A nanobody against a TerB family protein

The target was a TerB family tellurite resistance protein from Bacteroidota.

Target sequence: MNIQIPENLKAHFLRLYQMAICDDNFSSLELKMLYRFAEERGITSKNLDEILMNPVDTKNSLPHTLEDKVDYLYDLVLMIWADHQVDDNERSALEKYIKLFGFVEENVPAIADYLLEAVKNGKTKSDILYELQN

Starting nanobody, numbered sequentially along the chain: EVQLVESGGGLVQPGGSLRLSCAASGFTFRVYVMSWVRQAPGKGLEWVATINYNGREKDYVDSVKGRFTISRDNAKKSLYLQMNSLRAEDTAVYYCAKYESLLAENPGLYRGQGTLVTVSS

Co-folded model of the target and the binder:
Amino acid sequence: MNIQIPENLKAHFLRLYQMAICDDNFSSLELKMLYRFAEERGITSKNLDEILMNPVDTKNSLPHTLEDKVDYLYDLVLMIWADHQVDDNERSALEKYIKLFGFVEENVPAIADYLLEAVKNGKTKSDILYELQN
Amino acid sequence: EVQLVESGGGLVQPGGSLRLSCAASGFTFRVYVMSWVRQAPGKGLEWVATINYNGREKDYVDSVKGRFTISRDNAKKSLYLQMNSLRAEDTAVYYCAKYESLLAENPGLYRGQGTLVTVSS
Repeated sequence: MNIQIPENLKAHFLRLYQMAICDDNFSSLELKMLYRFAEERGITSKNLDEILMNPVDTKNSLPHTLEDKVDYLYDLVLMIWADHQVDDNERSALEKYIKLFGFVEENVPAIADYLLEAVKNGKTKSDILYELQN
Repeated sequence: EVQLVESGGGLVQPGGSLRLSCAASGFTFRVYVMSWVRQAPGKGLEWVATINYNGREKDYVDSVKGRFTISRDNAKKSLYLQMNSLRAEDTAVYYCAKYESLLAENPGLYRGQGTLVTVSS
């Protein structure tokens, strides 16, 4: 299936990939998770490989809706929990992306801790979207 | 419907103490930074204190540092302001406040109806 892949989704996978390879604890699990996140969206391994080999500018390709912001942050938090621990670099990266995605700066630490806890406790993207819309 | 309901204001002598409460409903309280703001008679709104979602980071306007303590109870969806060593210049209507949205695109400030604190001999 040949799906037109939006620029913001390409940028999302590039941000995840960059985080995975820049972590000293990089593992094959994080790479497998990246490919699974793409597969869940109908993106083939070949399409993802092409995205990673032809990087787009991620600064201007940001999610616009709260739904897309949650969708992308959920993947990020799942990847952070891959080794069952959150380090300072991963926490800082999460806060950076929450801020980049257009959340009120004063709420960024709260949203980071909320997302880390919610995903750890098994909440779905829909649960999180509902709570953050209210 | 989002609601913030302040209580605990009253008349107190200089040097006295009051504890303000704010009951929150209609939104996910635990993800919001919460603030107290105040409005003295005939003046604009002044920011007083802010507390992060888990209560560990707090910030205050210089004029109240050491005298006021902000706190929250996320289980009770409540925000508090302990005001000690009150001065005449603390006389104001005190409001519990939050941003209307978690998203930064021109967020408004939502506040309740306020509670009047009068510090007078």

All structures and effects on binding described here were computed, and none has been tested by experiment.

Mutant 1. The nanobody received Y53→K in CDR2 and Y99→S in CDR3. Neither tyrosine had assignable contacts, because the starting design could not be placed reliably on the target. The mutant scored below the start, which remained the incumbent. Its placement was also uncertain, leaving no structural explanation.

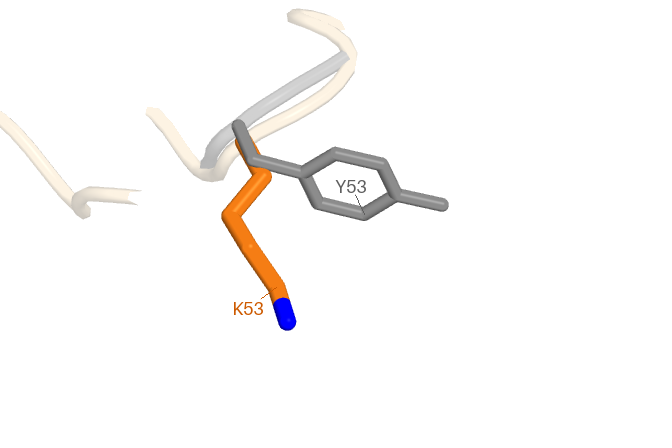
Y53→K, with the old binder laid onto the new pose, the old side chain gray and the new one orange; target residues, blue in other close-ups, are too distant to appear. Only one of the repeated predictions is pictured each time, with dashes for its possible hydrogen bonds; the text counts only contacts that most of the models share.

Mutant 2. Y99→T and L103→G shortened two CDR3 side chains whose partners were likewise unknown. This pair scored below the incumbent too. No dependable binding mode emerged, and the effects of the two replacements could not be separated.

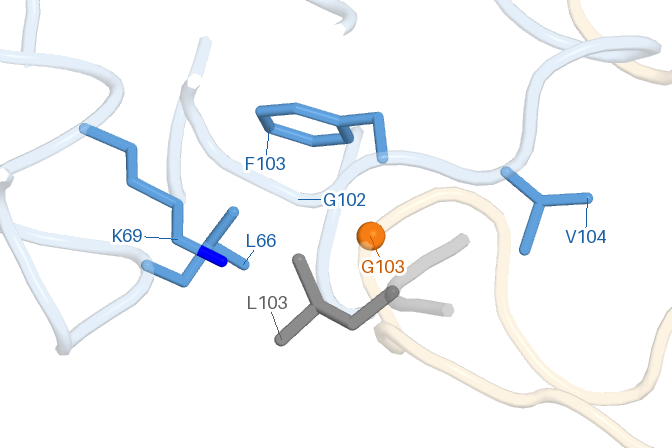
L103→G, with target L66, K69, G102, F103 and V104.

Mutant 3. R30→I exchanged a CDR1 arginine, again without assignable contacts, for a branched hydrophobic residue. The mutant scored far above the start and became the incumbent. The nanobody now had a defined position, in which I30 only grazed target A110 and Y114. So light a contact hardly explained the gain; removing a long, charged side chain may have mattered more.

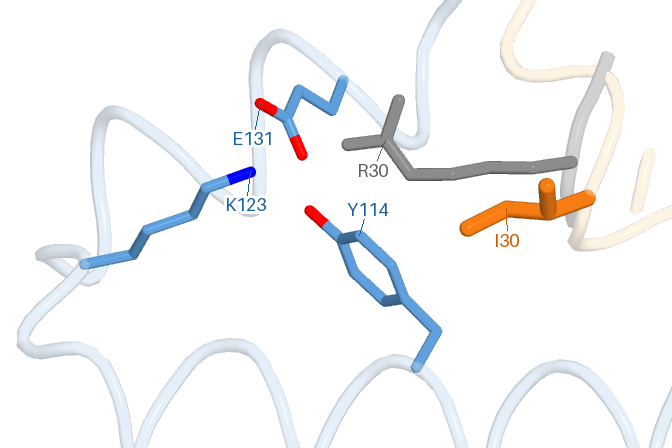
R30→I, with target Y114, K123 and E131.

Mutant 4. Y32→E replaced a CDR1 tyrosine that brushed target N107 and N134. It scored far below the incumbent. E32 formed a hydrogen bond to target N107, but nanobody L102 lost its packing against target N107 and I111. The new polar contact apparently could not make up for loosening CDR3.

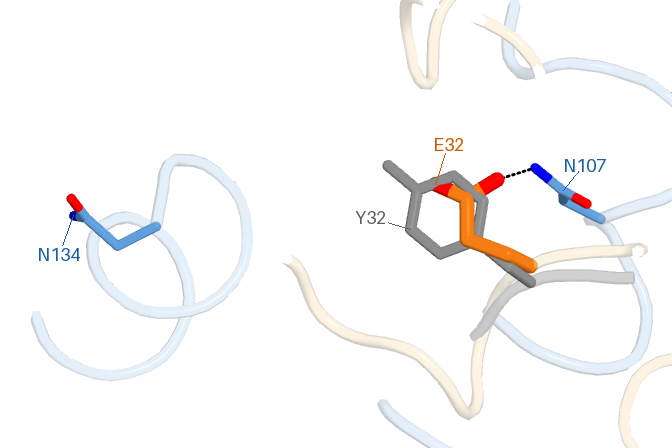
Y32→E, with target N107 and N134.

Mutant 5. In CDR3, A104→R replaced an alanine that rested against target V104 and shared a backbone hydrogen bond with target G102. The result was about level with the incumbent, so alanine stayed. The arginine kept those contacts, lay against G102 and hydrogen-bonded to the backbone of target K99 and F103. The cost of ordering a flexible side chain may have cancelled these additions.

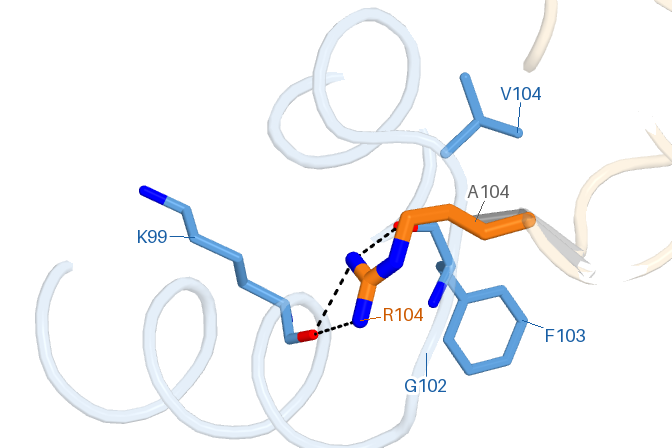
A104→R, with target K99, G102, F103 and V104.

Mutant 6. F27→I in CDR1 came with Y99→R in CDR3. F27 had only just reached target N134, while Y99 lay against target V104 and E106. The pair scored above the incumbent, and both were carried forward. I27 packed more fully against N134, and R99 retained the V104 contact. Nanobody T28 and Y32 also settled against target Y114 and N134, respectively. A better seated CDR1 was a plausible cause, though neither replacement could be credited alone.

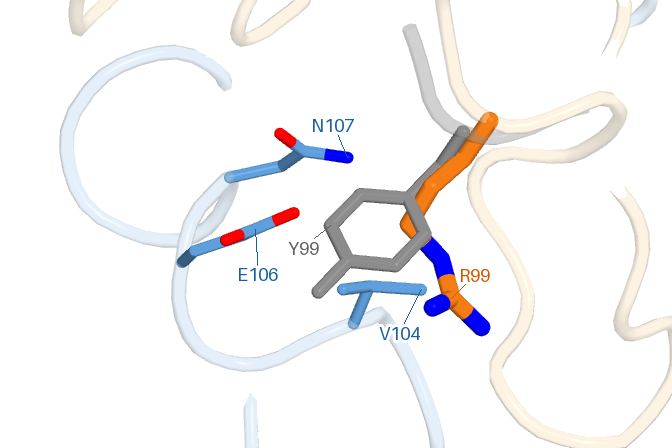
Y99→R, with target V104, E106 and N107.

Mutant 7. V31→I enlarged a CDR1 valine nestled against target A110, I111 and Y114, while R99→Y restored tyrosine where arginine touched target V104. Together they scored below the incumbent. Y99 still met V104, but I31 lacked the I111 contact, and nanobody T28 came away from Y114. Isoleucine may have been too bulky for this patch of helix, although losing the arginine could also have contributed.

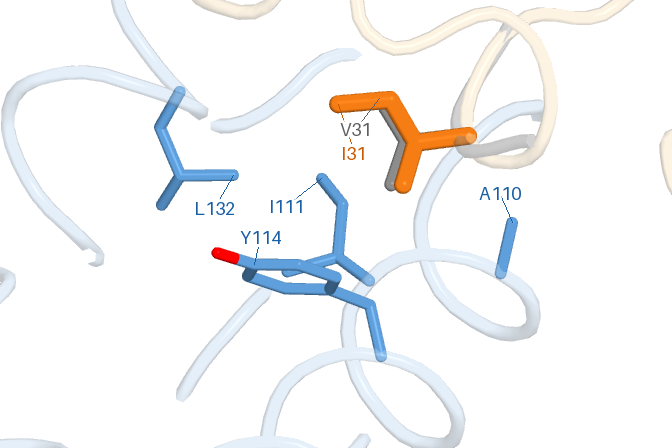
V31→I, with target A110, I111, Y114 and L132.

Mutant 8. R56→K preserved the positive charge of a CDR2 residue that had no lasting contact with the target. The mutant scored about the same as the incumbent and was not kept. K56 found no partner either, suggesting that the position lay outside the interface. Elsewhere, nanobody Y32 gained a hydrogen bond to the backbone of target N134, without evident benefit.

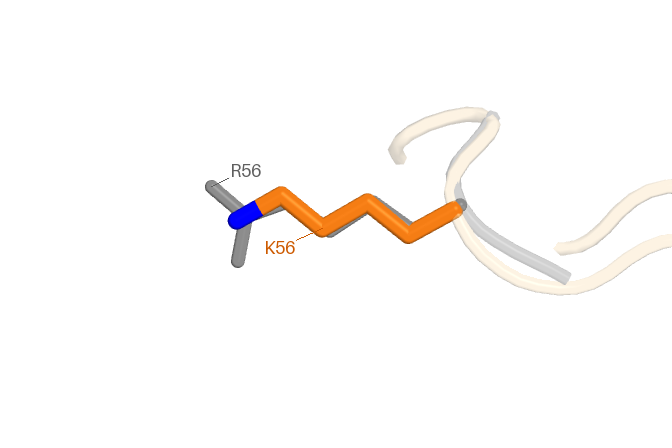
R56→K, with no target residue near enough to be drawn.

Mutant 9. V31→D was combined with Y53→F. The valine had packed against target A110, I111 and Y114; the tyrosine had covered target P109, A110 and D113 and hydrogen-bonded to D113. This mutant scored far below the incumbent and could no longer be placed reliably. Aspartate would bring charge to a hydrophobic patch, and phenylalanine lacks the hydroxyl for the D113 bond, so either or both could have been responsible.

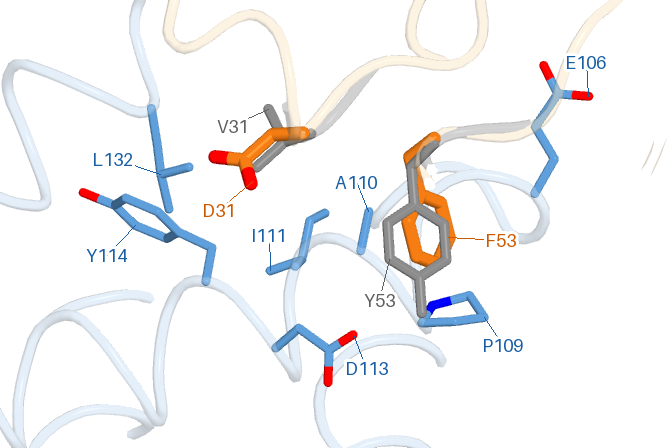
V31→D and Y53→F laid onto the earlier design's pose, with target residues including P109, A110, I111, D113 and Y114.

Mutant 10. E105→D shortened a CDR3 glutamate that lightly touched target H64. It scored roughly even with the incumbent, which was retained. The aspartate made no persistent contact, so the brush with H64 had probably been worth little.

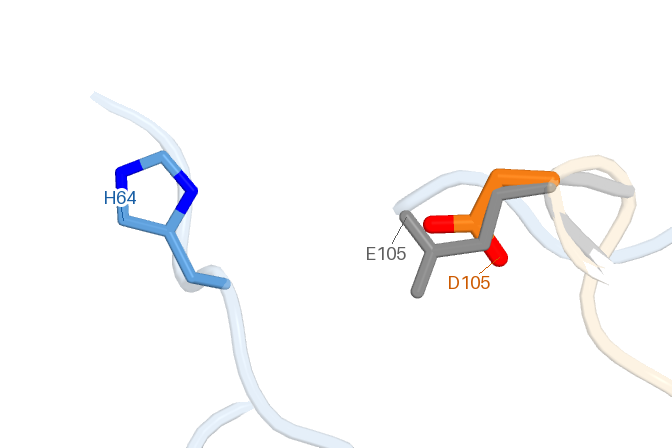
E105→D, with target H64.

Mutant 11. V33→T swapped a methyl for a hydroxyl in CDR1, where valine lay against target E106 and hydrogen-bonded through its backbone to target N107. Scoring above the incumbent, the mutant took its place. T33 preserved both interactions and added a hydrogen bond to the E106 backbone. Threonine has nearly the shape of valine, which likely let it gain a polar partner without disturbing the fit.

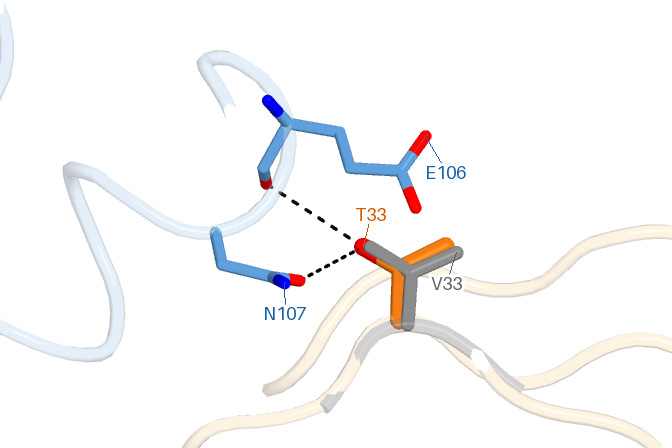
V33→T, with target E106 and N107.

Mutant 12. T33→K put a long, positive side chain in place of that threonine, which contacted target E106 and N107. The mutant scored below the incumbent. K33 kept the packing and the N107 bond and formed a salt bridge with E106, but the bond to the E106 backbone disappeared. So did a salt bridge that nanobody R99 made with E106 in the incumbent. The lysine seemed to compete for a charge that was already paired.

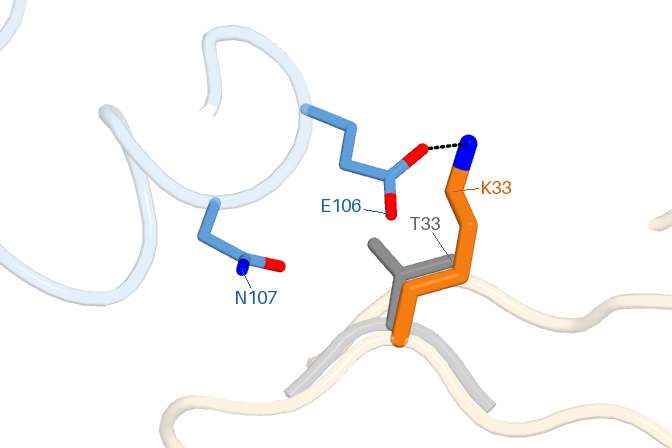
T33→K, with target E106 and N107.

Mutant 13. L102→Y enlarged a CDR3 leucine that sat among target F103, N107, I111 and L132, its backbone hydrogen-bonded to that of target V104. The replacement scored far below the incumbent. Tyrosine kept these contacts and added a hydrogen bond to the L132 backbone, and nanobody I30, V31 and R99 gained contacts too. However, nanobody T28 lost its backbone bond to target N134, Y32 its packing there, and T33 its bond to the target E106 backbone. Accommodating the ring probably shifted CDR1 into a poorer position.

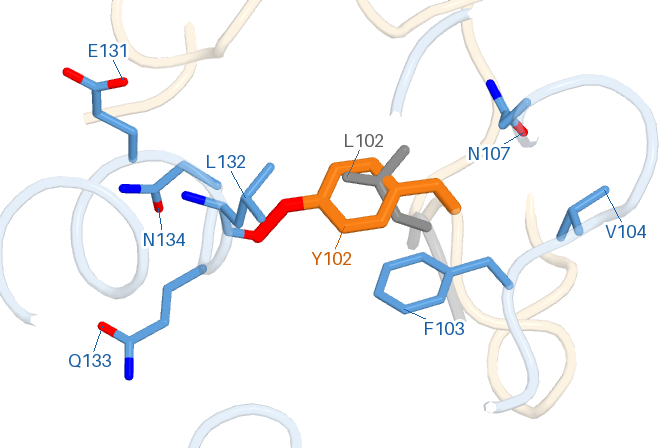
L102→Y, with target residues including F103, V104, N107, L132 and N134.

Mutant 14. T28→N and V31→A both altered CDR1. T28 had leaned on target Y114 and hydrogen-bonded to the backbones of target E131 and N134, while V31 met target A110, I111 and Y114. The pair scored far below the incumbent. N28 lost the E131 bond, and A31 gave up the hydrophobic packing, instead bonding through its backbone to target N107. Nanobody T33 traded its previous hydrogen bonds for one to the target E106 side chain, and Y53 lost its bond to target D113. An underfilled position 31 may have driven this rearrangement, but its effect was not isolated.

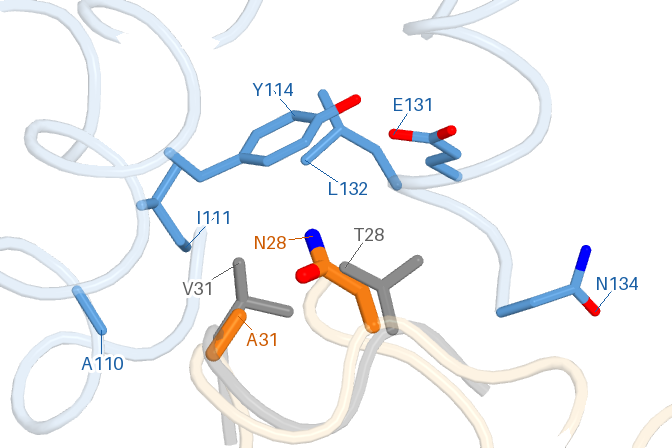
T28→N and V31→A, with target A110, I111, Y114, E131, L132 and N134.

Mutant 15. R99→K accompanied E105→V in CDR3. The arginine had touched target V104 and formed a salt bridge with target E106, whereas the glutamate merely skimmed target H64. The mutant scored on a par with the incumbent, and neither replacement was adopted. K99 maintained the salt bridge while moving its packing to E106, and V105 had no stable partner. Conserving the charge pair was apparently enough.

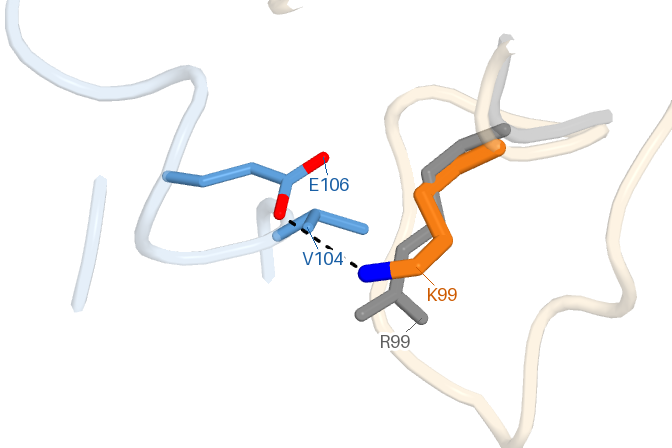
R99→K, with target V104 and E106.

Mutant 16. R99→F and L102→Y put two aromatic rings into CDR3. R99 had engaged target V104 and E106, and the L102 side chain target F103, N107, I111 and L132. The combination scored far below the incumbent, with no trustworthy placement from which to read contacts. L102→Y had been very costly alone and might have sufficed here; removing the charge that paired with E106 may have added to the damage.

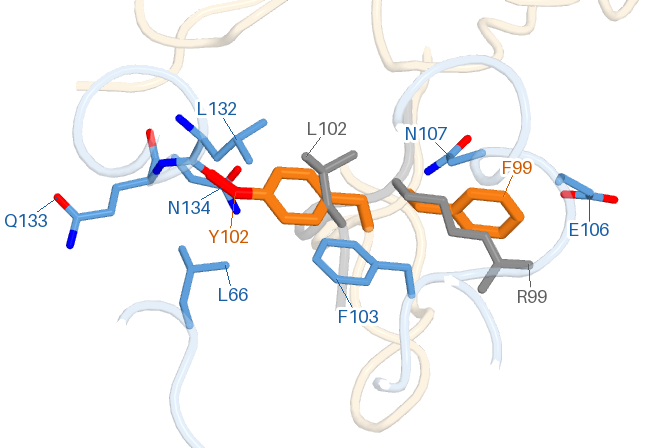
R99→F and L102→Y, with target residues including F103, E106, N107 and L132.

Mutant 17. R99→K was now made alone, replacing the arginine that contacted target V104 and E106. It scored neither clearly above nor below the incumbent, so arginine remained. Lysine again packed against E106 and formed the salt bridge, although nanobody L102 lost touch with target I111. Either positive residue seemed able to serve here.

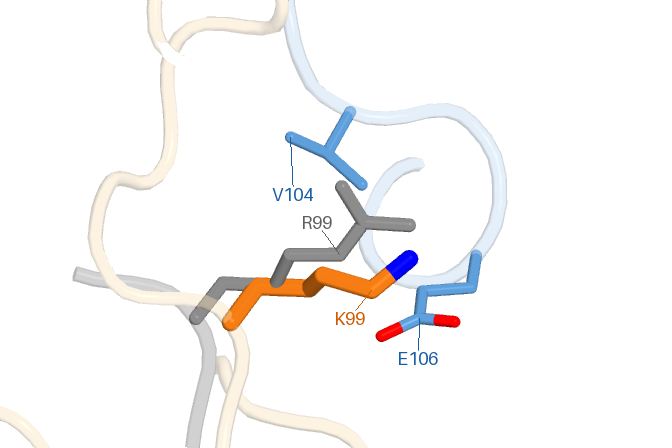
R99→K as a single replacement, with target V104 and E106.

Mutant 18. A104→T introduced a hydroxyl where alanine touched target V104 and paired its backbone with that of target G102. The mutant scored essentially level with the incumbent and was set aside. T104 kept both contacts and made a further hydrogen bond to the G102 backbone. As with arginine here, the extra bonding brought no clear gain, suggesting that this position contributed mainly through its backbone.

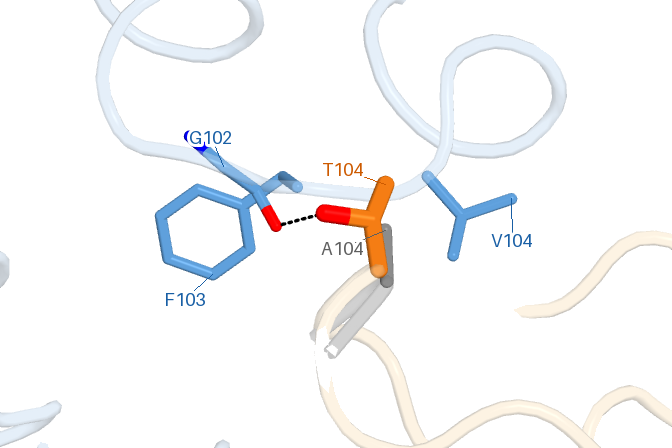
A104→T, with target G102, F103 and V104.

The best design overall was mutant 11, carrying F27→I, R30→I, V33→T and Y99→R. It scored far above the start and had a confidently predicted interface.

Final sequence: EVQLVESGGGLVQPGGSLRLSCAASGITFIVYTMSWVRQAPGKGLEWVATINYNGREKDYVDSVKGRFTISRDNAKKSLYLQMNSLRAEDTAVYYCAKRESLLAENPGLYRGQGTLVTVSS

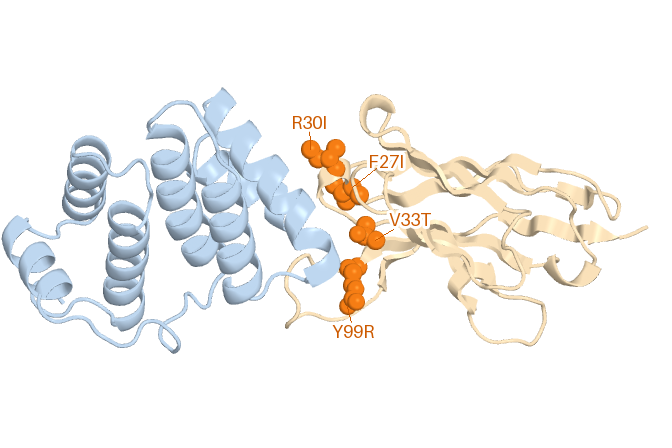
The final complex, with the target pale blue, the nanobody pale orange and the side chains that differ from the start as orange spheres.

The predictions favored a nanobody that fitted CDR1 and CDR3 closely against target residues 102 to 114 and 131 to 134. In CDR1, isoleucine in place of arginine at 30 gave the one large gain, despite little direct contact. Valine at 31 suited the hydrophobic patch of target A110, I111 and Y114, and threonine at 33 supplied a small polar partner for the target E106 backbone. Nanobody I27, T28, Y32 and framework V2 gathered around target N134, while Y53 in CDR2 offered a ring and a hydroxyl to the helix bearing target D113. In CDR3, the models favored a positive residue at 99 to pair with target E106, and leucine over tyrosine at 102. Nanobody L103 lay against target L66, K69 and F103, and A104 provided backbone pairing.

Positions 56, 104 and 105 of the nanobody tolerated the replacements tried, without improvement. The predictions argued against glutamate at 32, a competing lysine at 33 and tyrosine at 102. Larger, smaller and charged residues at 31 also fared poorly, though always alongside another replacement. An added hydrogen bond or salt bridge did not improve predicted binding when it came at the expense of neighboring contacts.